Q: The target is acyl carrier protein from Gammaproteobacteria: MNSYEQSYQQTLQQLKEKLIELFELEEAELVADARLYQDLDIDSIDTVDLMVELKKHIGKDLSPKLFKDARTIDDVVKIIVEI

The starting nanobody, numbered sequentially, is: QVQLVESGGGLVQAGGSLRLSCAASGFTLSPNVAYWYRQAPGKEREWVAAIRASDGRTRYADSVKGRFTISRDNAKNTVYLQMNSLKPEDTAVYYCNVVVLRTPFGGDEYWGQGTQVTVSA

Backbone model:
């Protein structure tokens, strides 16, 4: 597995852990193409909690401007890896 | 032109209170999320509180829960931060930030210039 794929899988796992912890979601729901609002019912105020916890855990600057086009788990992970 | 203007900062003794205001112009608060951040000298900017202006739902950093209250007045297009039981560690420049959402996760960010809060022992 190359460096990018390792970073992607690590970031995906970190995101999934926080989604389960914060929103009591099931692992089976957390597929890469899941839409956080439409499929998982995570709205704009819920994402405040998520981004705060991800910043603490990952340590990257998760500015909202980076996520203006993000809708799925895959979108969020790809954006975080590229920071 | 989008503009955010903070006011209400100042010098206060520990245990005291201050109310910050953030007046927005050039866009409407109500569909968006507004934030307060703060930055102490030599430290990274940290998140304090958030409010979704449409329904008034709020979130708070652990360090301020029970002491600070974020609110808004949609008619005045203004966000507030009521700060009670102030401590010296609350000393910082406080910034208003609004994200004009394009998705539930993000959008275009706007920042005020900040207002100084100084809490003396």
């Amino acid at each position: 597995m190359n460096s990018y794929e390792q970073s992607y899988q690590q970031t995906l796992q970190q995101l999934k852990e926080k989604l389960i912890e914060l929103f009591e979601l099931e692992e089976a729901e957390l597929v890469a193409d899941a839409r956080l609002y439409q499929d998982l019912d995570i709205d704009s105020i819920d994402t405040v909690d998520l981004m705060v916890e991800l910043k603490k855990h990952i340590g990257k600057d998760l500015s909202p401007k980076l996520f203006k086009d993000a809708r799925t788990i895959d979108d969020v992970v790809k954006i975080i890896v590229e920071i | 032109q989008v503009q955010l203007v903070e006011s209400g900062g100042g010098l206060v003794q520990a245990g005291g209170s201050l109310r910050l205001s953030c007046a927005a112009s050039g866009f409407t608060l109500s569909p968006n999320v507004a934030y307060w951040y703060r930055q102490a000298p030599g430290k990274e900017r940290e998140w304090v509180a958030a409010i979704r202006a449409s329904d008034g739902r709020t979130r708070y950093a652990d360090s301020v829960k029970g002491r600070f209250t974020i609110s808004r007045d949609n008619a005045k297009n203004t966000v507030y931060l009521q700060m009670n039981s102030l401590k010296p560690e609350d000393t910082a420049v406080y910034y208003c930030n609004v994200v004009v959402l394009r998705t539930p996760f993000g959008g275009d960010e706007y920042w005020g210039q900040g207002t100084q809060v100084t809490v003396s022992a």

A: None of these binders has been made or tested; all structures and binding effects are predictions.

Q: In the binder's CDR3, Phe105 packs against target Leu36, Thr47 and Met51, and Asp108 forms a salt bridge with target Lys68. What would you expect from Phe105Leu with Asp108Glu?

A: Stronger predicted binding, so this becomes the baseline. Leu105 keeps target Leu36 and Thr47 and trades Met51 for Ala70, while Glu108 makes no lasting contact. Binder Val33 also meets target Ser44. Leucine may suit this largely nonpolar patch better, though neither mutation is isolated.

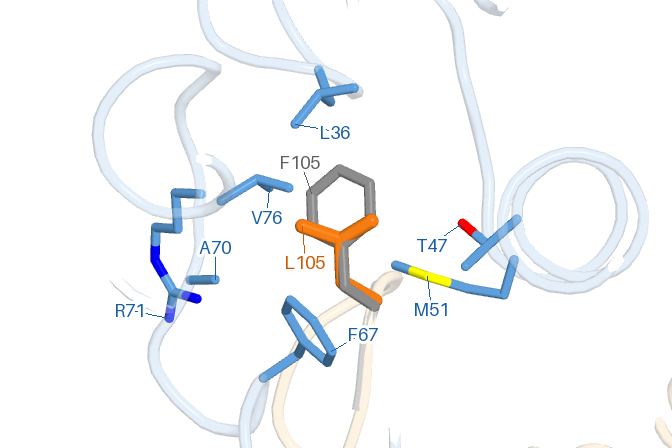
Phe105Leu near target Leu36, Thr47, Met51 and Ala70, with the old side chain gray, the new orange and target residues blue. In every panel, a dashed line is a polar contact in that particular model; some don't hold up in repeat predictions, and the text doesn't count them.

Q: Binder Ile51, in CDR2, only grazes target Ile45. Ile51Trp: gain, loss or wash?

A: A large predicted loss. Tryptophan still only grazes that residue, while binder Trp47 and Ala50 lose target Val52 and Val48, respectively, and other contacts form. The bulky ring may disturb how neighboring residues sit.

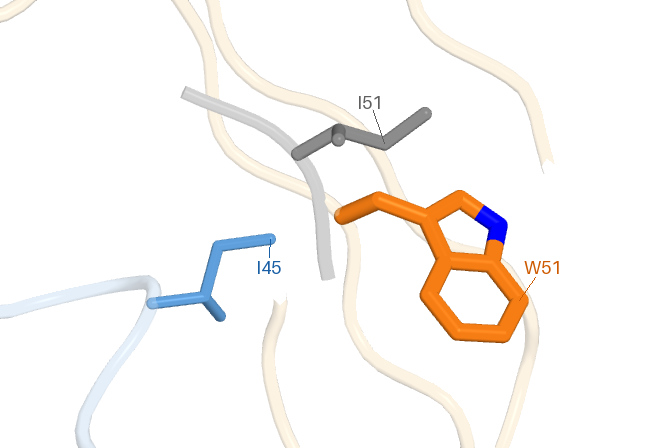
Ile51Trp beside target Ile45.

Q: Binder Arg57, also in CDR2, pairs with target Asp43 and rests against Ile45. Suppose Arg57Val is introduced. What happens?

A: Probably little change, so the baseline stays. Valine keeps the contact with target Ile45 without the salt bridge, suggesting that this charge pair adds little.

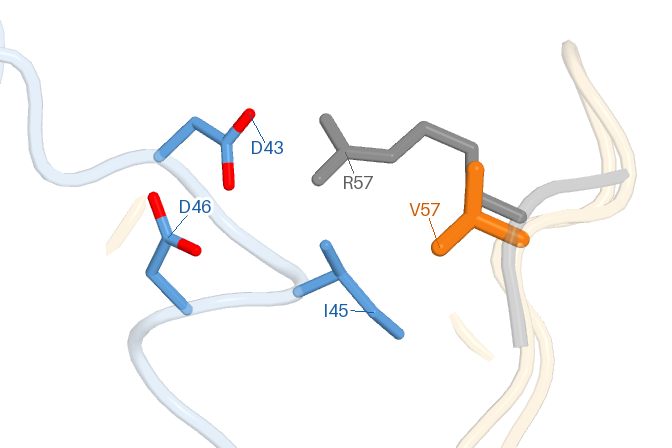
Arg57Val with target Asp43, Ile45 and Asp46.

Q: In CDR3, binder Thr103 hydrogen-bonds to the backbone of target Phe67 and Ala70. Binder Glu109 hydrogen-bonds to target Ser63 and touches Pro64. Summarise the consequence of Thr103Leu with Glu109Leu.

A: Sharply reduced predicted binding, with no reliable placement on the target. Leucine side chains cannot form hydrogen bonds, a plausible cause, but either mutation could be responsible.

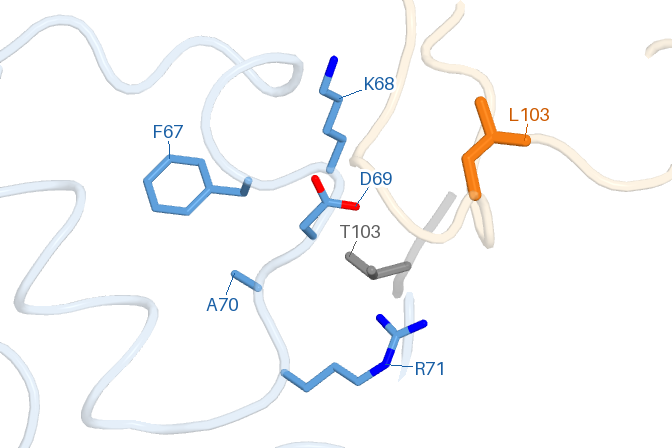
Thr103Leu overlaid on the baseline pose, with target Phe67 through Arg71.

Q: Binder Gly106, in CDR3, lightly brushes target Pro64, Phe67 and Lys68. Should Gly106Lys count as a gain-of-binding variant?

A: No, it is predicted to bind far worse, and its position is uncertain. The loop may need glycine's small size or its access to backbone angles that other residues resist.

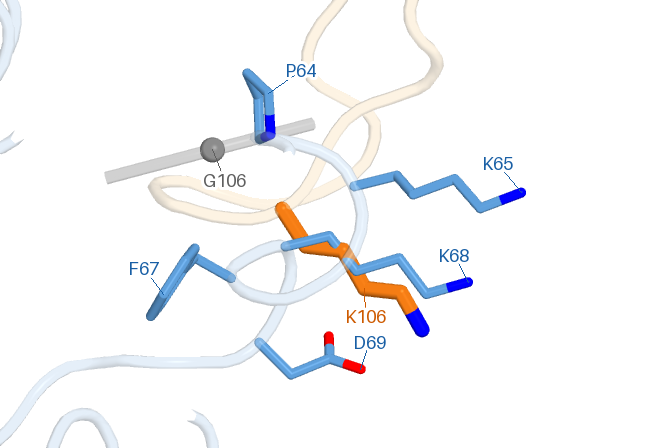
Gly106Lys overlaid on the baseline pose, near target Pro64, Phe67 and Lys68.

Q: Binder Tyr35, in CDR1, lies against target Val48, and binder Gly107 makes backbone hydrogen bonds with target Pro64 and Lys65. What should Tyr35Ser with Gly107Ile do to binding?

A: Probably weaken it greatly; no dependable binding arrangement emerges. Serine may leave target Val48 uncovered, and isoleucine may crowd the close approach of the backbones. Their effects cannot be separated.

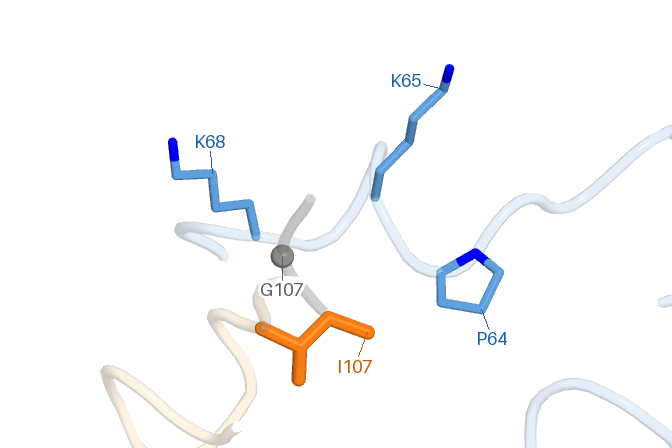
Gly107Ile with target Pro64, Lys65 and Lys68.

Q: In CDR2, binder Arg52 forms a salt bridge with target Asp43, hydrogen-bonds to Ser44 and touches Ile45. Is Arg52Gln a gain, a loss or a wash?

A: A predicted gain, and the new baseline. Glutamine retains target Ser44 and Ile45 but gives up the salt bridge. Binder Arg57 already pairs with target Asp43, so a neutral hydrogen-bonding residue may avoid crowding positive charges together.

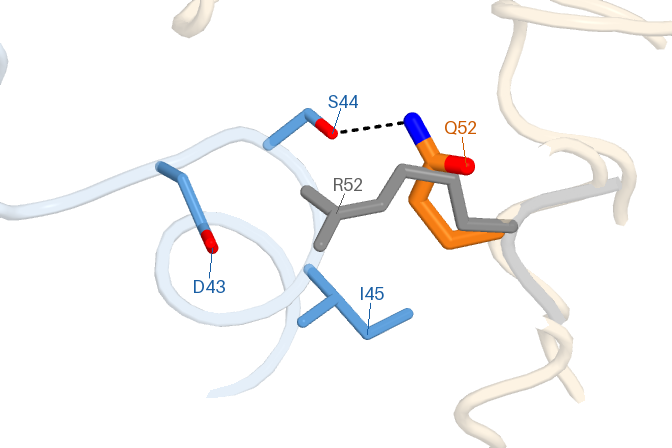
Arg52Gln with target Asp43, Ser44 and Ile45.

Q: Binder Arg59, in CDR2, makes salt bridges with target Asp46 and Asp49 and lies across Ile45 and Val48. Binder Arg57 still contacts target Asp43 and Ile45. Suppose Arg57Leu and Arg59Gly go in together?

A: Binding would probably weaken severely. Leu57 keeps target Ile45, but Gly59 scarcely reaches it, and the salt bridges from both positions disappear. Since valine is tolerated at 57, losing Arg59 from this acidic helix is the likelier cause.

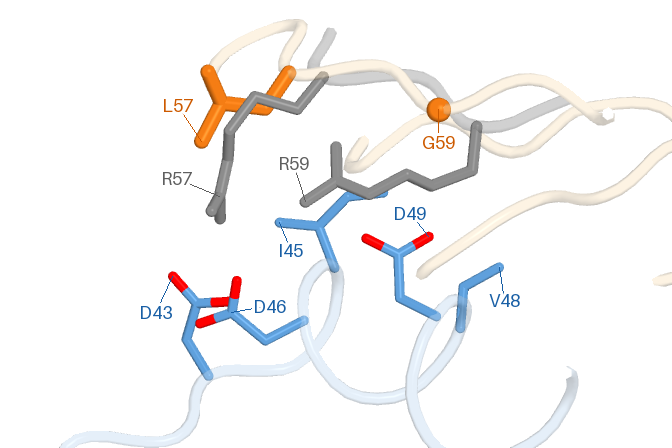
Arg57Leu and Arg59Gly with target Asp43, Ile45, Asp46, Val48 and Asp49.

Q: Binder Tyr35 covers target Val48, and binder Glu109 engages target Ser63 and Pro64. Sum up the effect of Tyr35Ile with Glu109Arg.

A: Greatly reduced predicted binding, without a trustworthy model of the complex. Isoleucine lacks tyrosine's reach, and arginine replaces a hydrogen-bond acceptor with a positive charge near target Lys65. Either could matter.

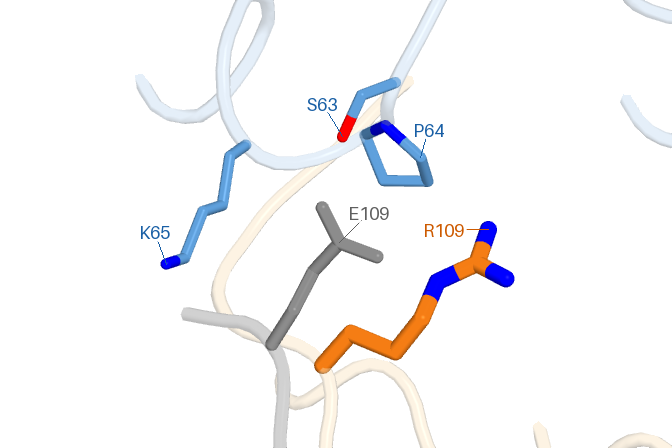
Glu109Arg with target Ser63, Pro64 and Lys65.

Q: Binder Ala50, in CDR2, sits against target Val48, while binder Gly106 skims target Pro64, Phe67 and Lys68. Is Ala50Asn with Gly106Ser a gain-of-binding variant?

A: No, predicted binding falls steeply and the docking is uncertain. Asparagine brings a larger, polar group to a hydrophobic contact, and even serine might disrupt the loop at 106. Neither is isolated here.

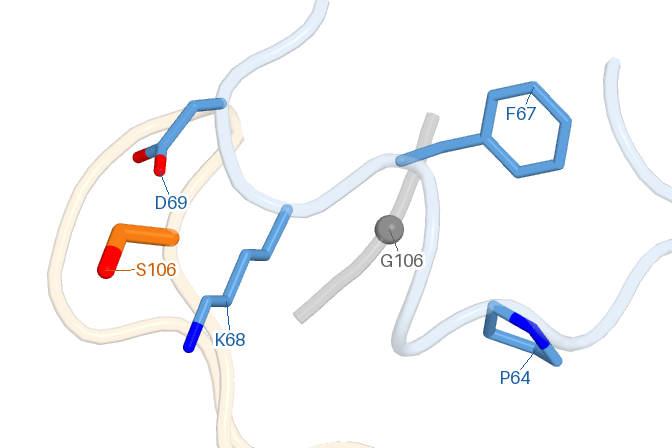
Gly106Ser overlaid on the baseline pose, near target Pro64, Phe67 and Lys68.

Q: In CDR3, binder Pro104 touches target Tyr37 and Asp43, and its backbone hydrogen-bonds to Thr47. Binder Leu105 contacts target Leu36, Thr47 and Ala70. What do you expect of Pro104Val with Leu105Ile?

A: Probably stronger binding, and both carry forward into the baseline. Val104 keeps proline's contacts and adds target Leu36; Ile105 keeps leucine's and adds target Met51 and Phe67. Together they seem to fill the hydrophobic patch more fully, though their shares are unknown.

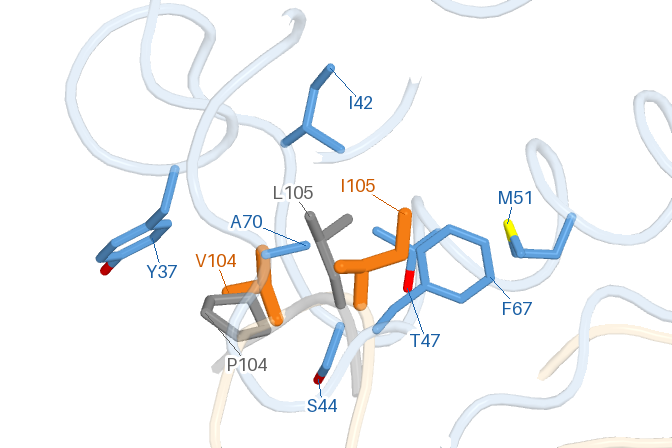
Pro104Val and Leu105Ile among target Tyr37, Thr47, Met51, Phe67 and Ala70.

Q: Binder Gly106 has only glancing contact with target Pro64, Phe67 and Lys68. Gain, loss or wash for Gly106Met?

A: A heavy predicted loss. The binder repositions, leaving Met106 just brushing target Arg71. Binder Tyr35 and Ala50 leave target Val48, and binder Gln52 loses target Ser44. With charged, polar and hydrophobic replacements all faring poorly, glycine itself appears important.

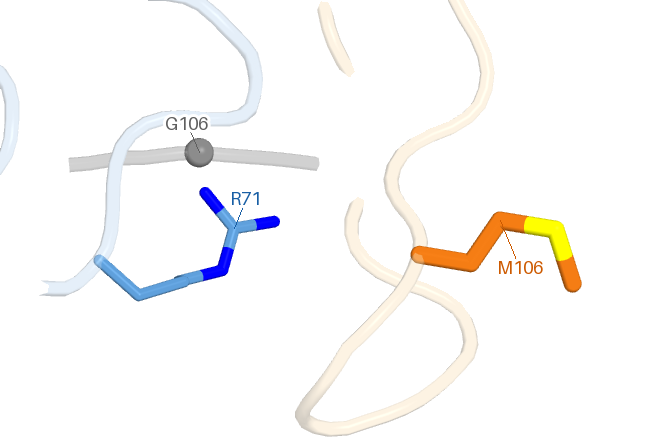
Gly106Met with target Arg71, the baseline overlaid on the variant's pose.

Q: Binder Thr103 hydrogen-bonds to the target backbone at Phe67 and Ala70, and binder Glu109 to target Ser63. What happens if Thr103Arg and Glu109Gln are introduced?

A: Binding would probably weaken drastically. The nanobody sits differently: Arg103 finds no stable partner, Gln109 rests on target Lys68, and binder Tyr35 and Ala50 lose target Val48. Threonine's short, hydroxyl-bearing side chain may be hard to replace, but every variant changing it also changes Glu109.

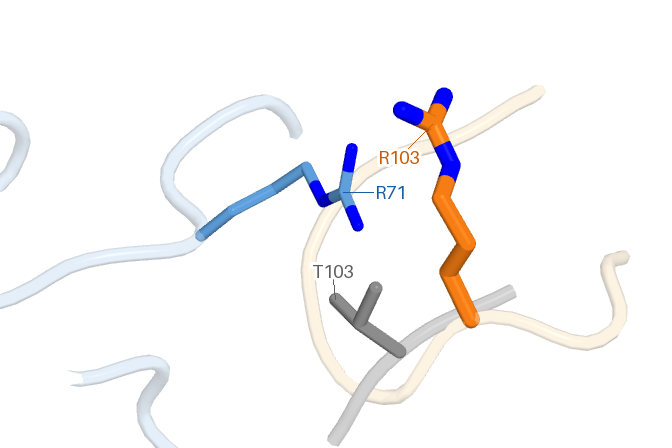
Thr103Arg with target Arg71, the baseline overlaid on the variant's pose.

Q: Binder Arg57 contacts target Asp43 and Ile45. Binder Val104 nestles against target Leu36, Tyr37 and Asp43, with a backbone hydrogen bond to Thr47. Summarise Arg57Asn with Val104Tyr.

A: Much weaker predicted binding. Asn57 keeps only target Ile45, and Tyr104 only target Tyr37. Binder Ile105 also loses target Met51, and binder Glu109 loses target Ser63. Given the earlier tolerance at 57, an oversized ring at 104 is the likelier explanation.

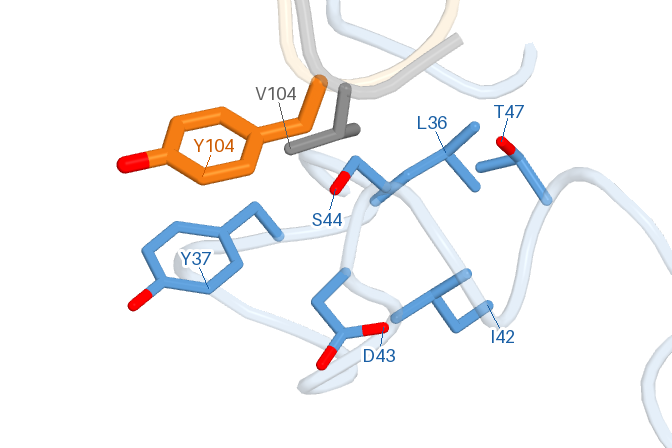
Val104Tyr with target Leu36, Tyr37, Asp43 and Thr47.

Q: Binder Ile105 packs among target Leu36, Thr47, Met51, Phe67 and Ala70, and binder Gly107 bonds to the target backbone at Pro64 and Lys65. Does Ile105Val with Gly107Gln count as a gain?

A: No, it is modelled as far weaker, with the binder displaced. Val105 has no persistent contact, and Gln107 hydrogen-bonds to the backbone of target Lys68 instead. Valine may underfill the patch, or a side chain at 107 may push the loop away.

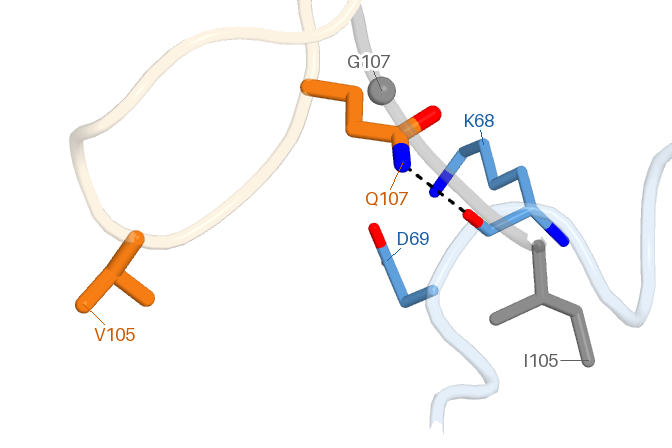
Ile105Val and Gly107Gln with target Lys68 and Asp69, the baseline overlaid on the variant's pose.

Q: Binder Arg102, in CDR3, pairs with target Asp69 and leans on the similarly charged Lys68. What would Arg102Lys do to binding?

A: Probably next to nothing, so the baseline is unchanged. Lysine still touches target Lys68, but both the salt bridge and the close approach of like charges disappear, perhaps cancelling out.

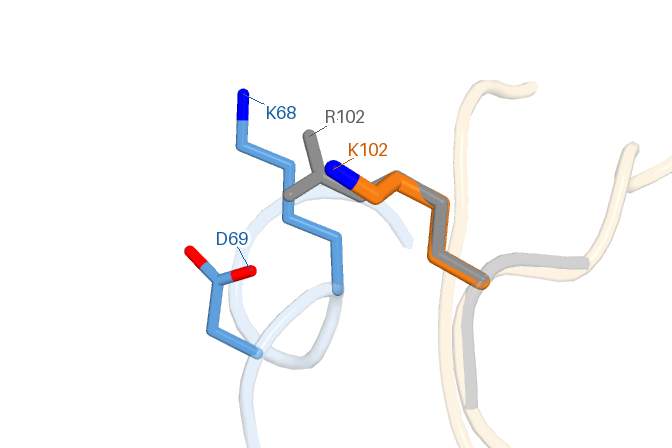
Arg102Lys with target Lys68 and Asp69.

Q: Binder Arg59 pairs with target Asp46 and Asp49, and binder Val99, in CDR3, touches target Pro64. Arg59Trp with Val99Met: gain, loss or wash?

A: A large predicted loss, with no convincing bound position. Tryptophan, like glycine, cannot form those salt bridges, although the longer methionine could also interfere.

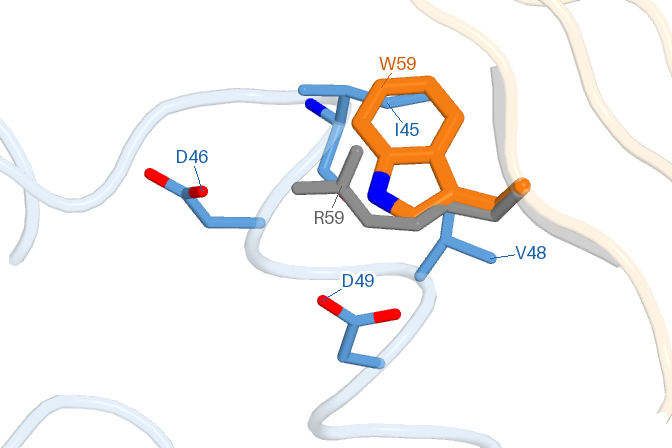
Arg59Trp overlaid on the baseline pose, with target Ile45, Asp46, Val48 and Asp49.

Q: Binder Ile105 occupies the patch around target Leu36, Met51 and Phe67. Suppose it is changed by Ile105Pro?

A: Binding would probably be far weaker. The binder moves, Pro105 lands on target Arg71, and the hold on target Val48 and Ser44 loosens. Proline likely fills the patch poorly and constrains the loop's backbone.

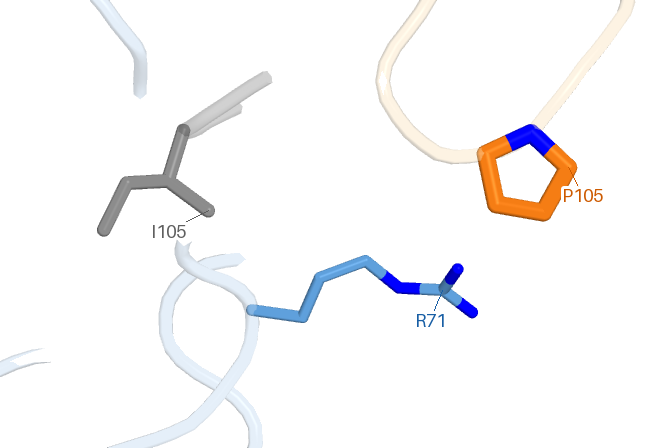
Ile105Pro with target Arg71, the baseline overlaid on the variant's pose.

Q: Which design is best overall?

A: The one carrying Arg52Gln, Pro104Val, Phe105Ile and Asp108Glu relative to the start. It is predicted to bind far better, with a confidently modelled interface.

Its sequence is: QVQLVESGGGLVQAGGSLRLSCAASGFTLSPNVAYWYRQAPGKEREWVAAIQASDGRTRYADSVKGRFTISRDNAKNTVYLQMNSLKPEDTAVYYCNVVVLRTVIGGEEYWGQGTQVTVSA

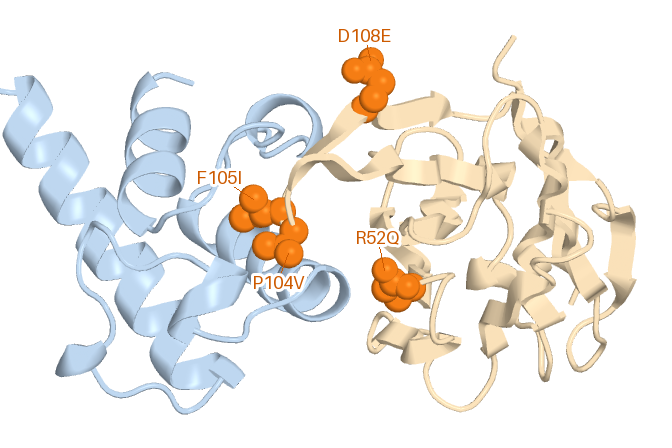
The final complex, target pale blue and binder pale orange, with side chains that differ from the start as orange spheres.

Q: What does this target want from a binder?

A: The predictions favor compact, branched hydrophobic residues at binder positions 104 and 105, against target Leu36, Tyr37, Met51 and Phe67. Around them, they favor glycine at 106 and 107, Thr103 bonding to the target backbone, and Glu109 bonding to target Ser63.

On the target's acidic helix, they favor binder Arg59 against Asp46 and Asp49, binder Gln52 against Ser44, and binder Tyr35, Trp47 and Ala50 covering Val48. Much of this rests on paired mutations or contacts alone. The salt bridges from binder positions 52, 57, 102 and 108 appear dispensable.

The predictions argue against tryptophan at 51, proline at 105 and replacing Gly106, and less directly against a large ring at 104, side chains at 107 or removing Arg59.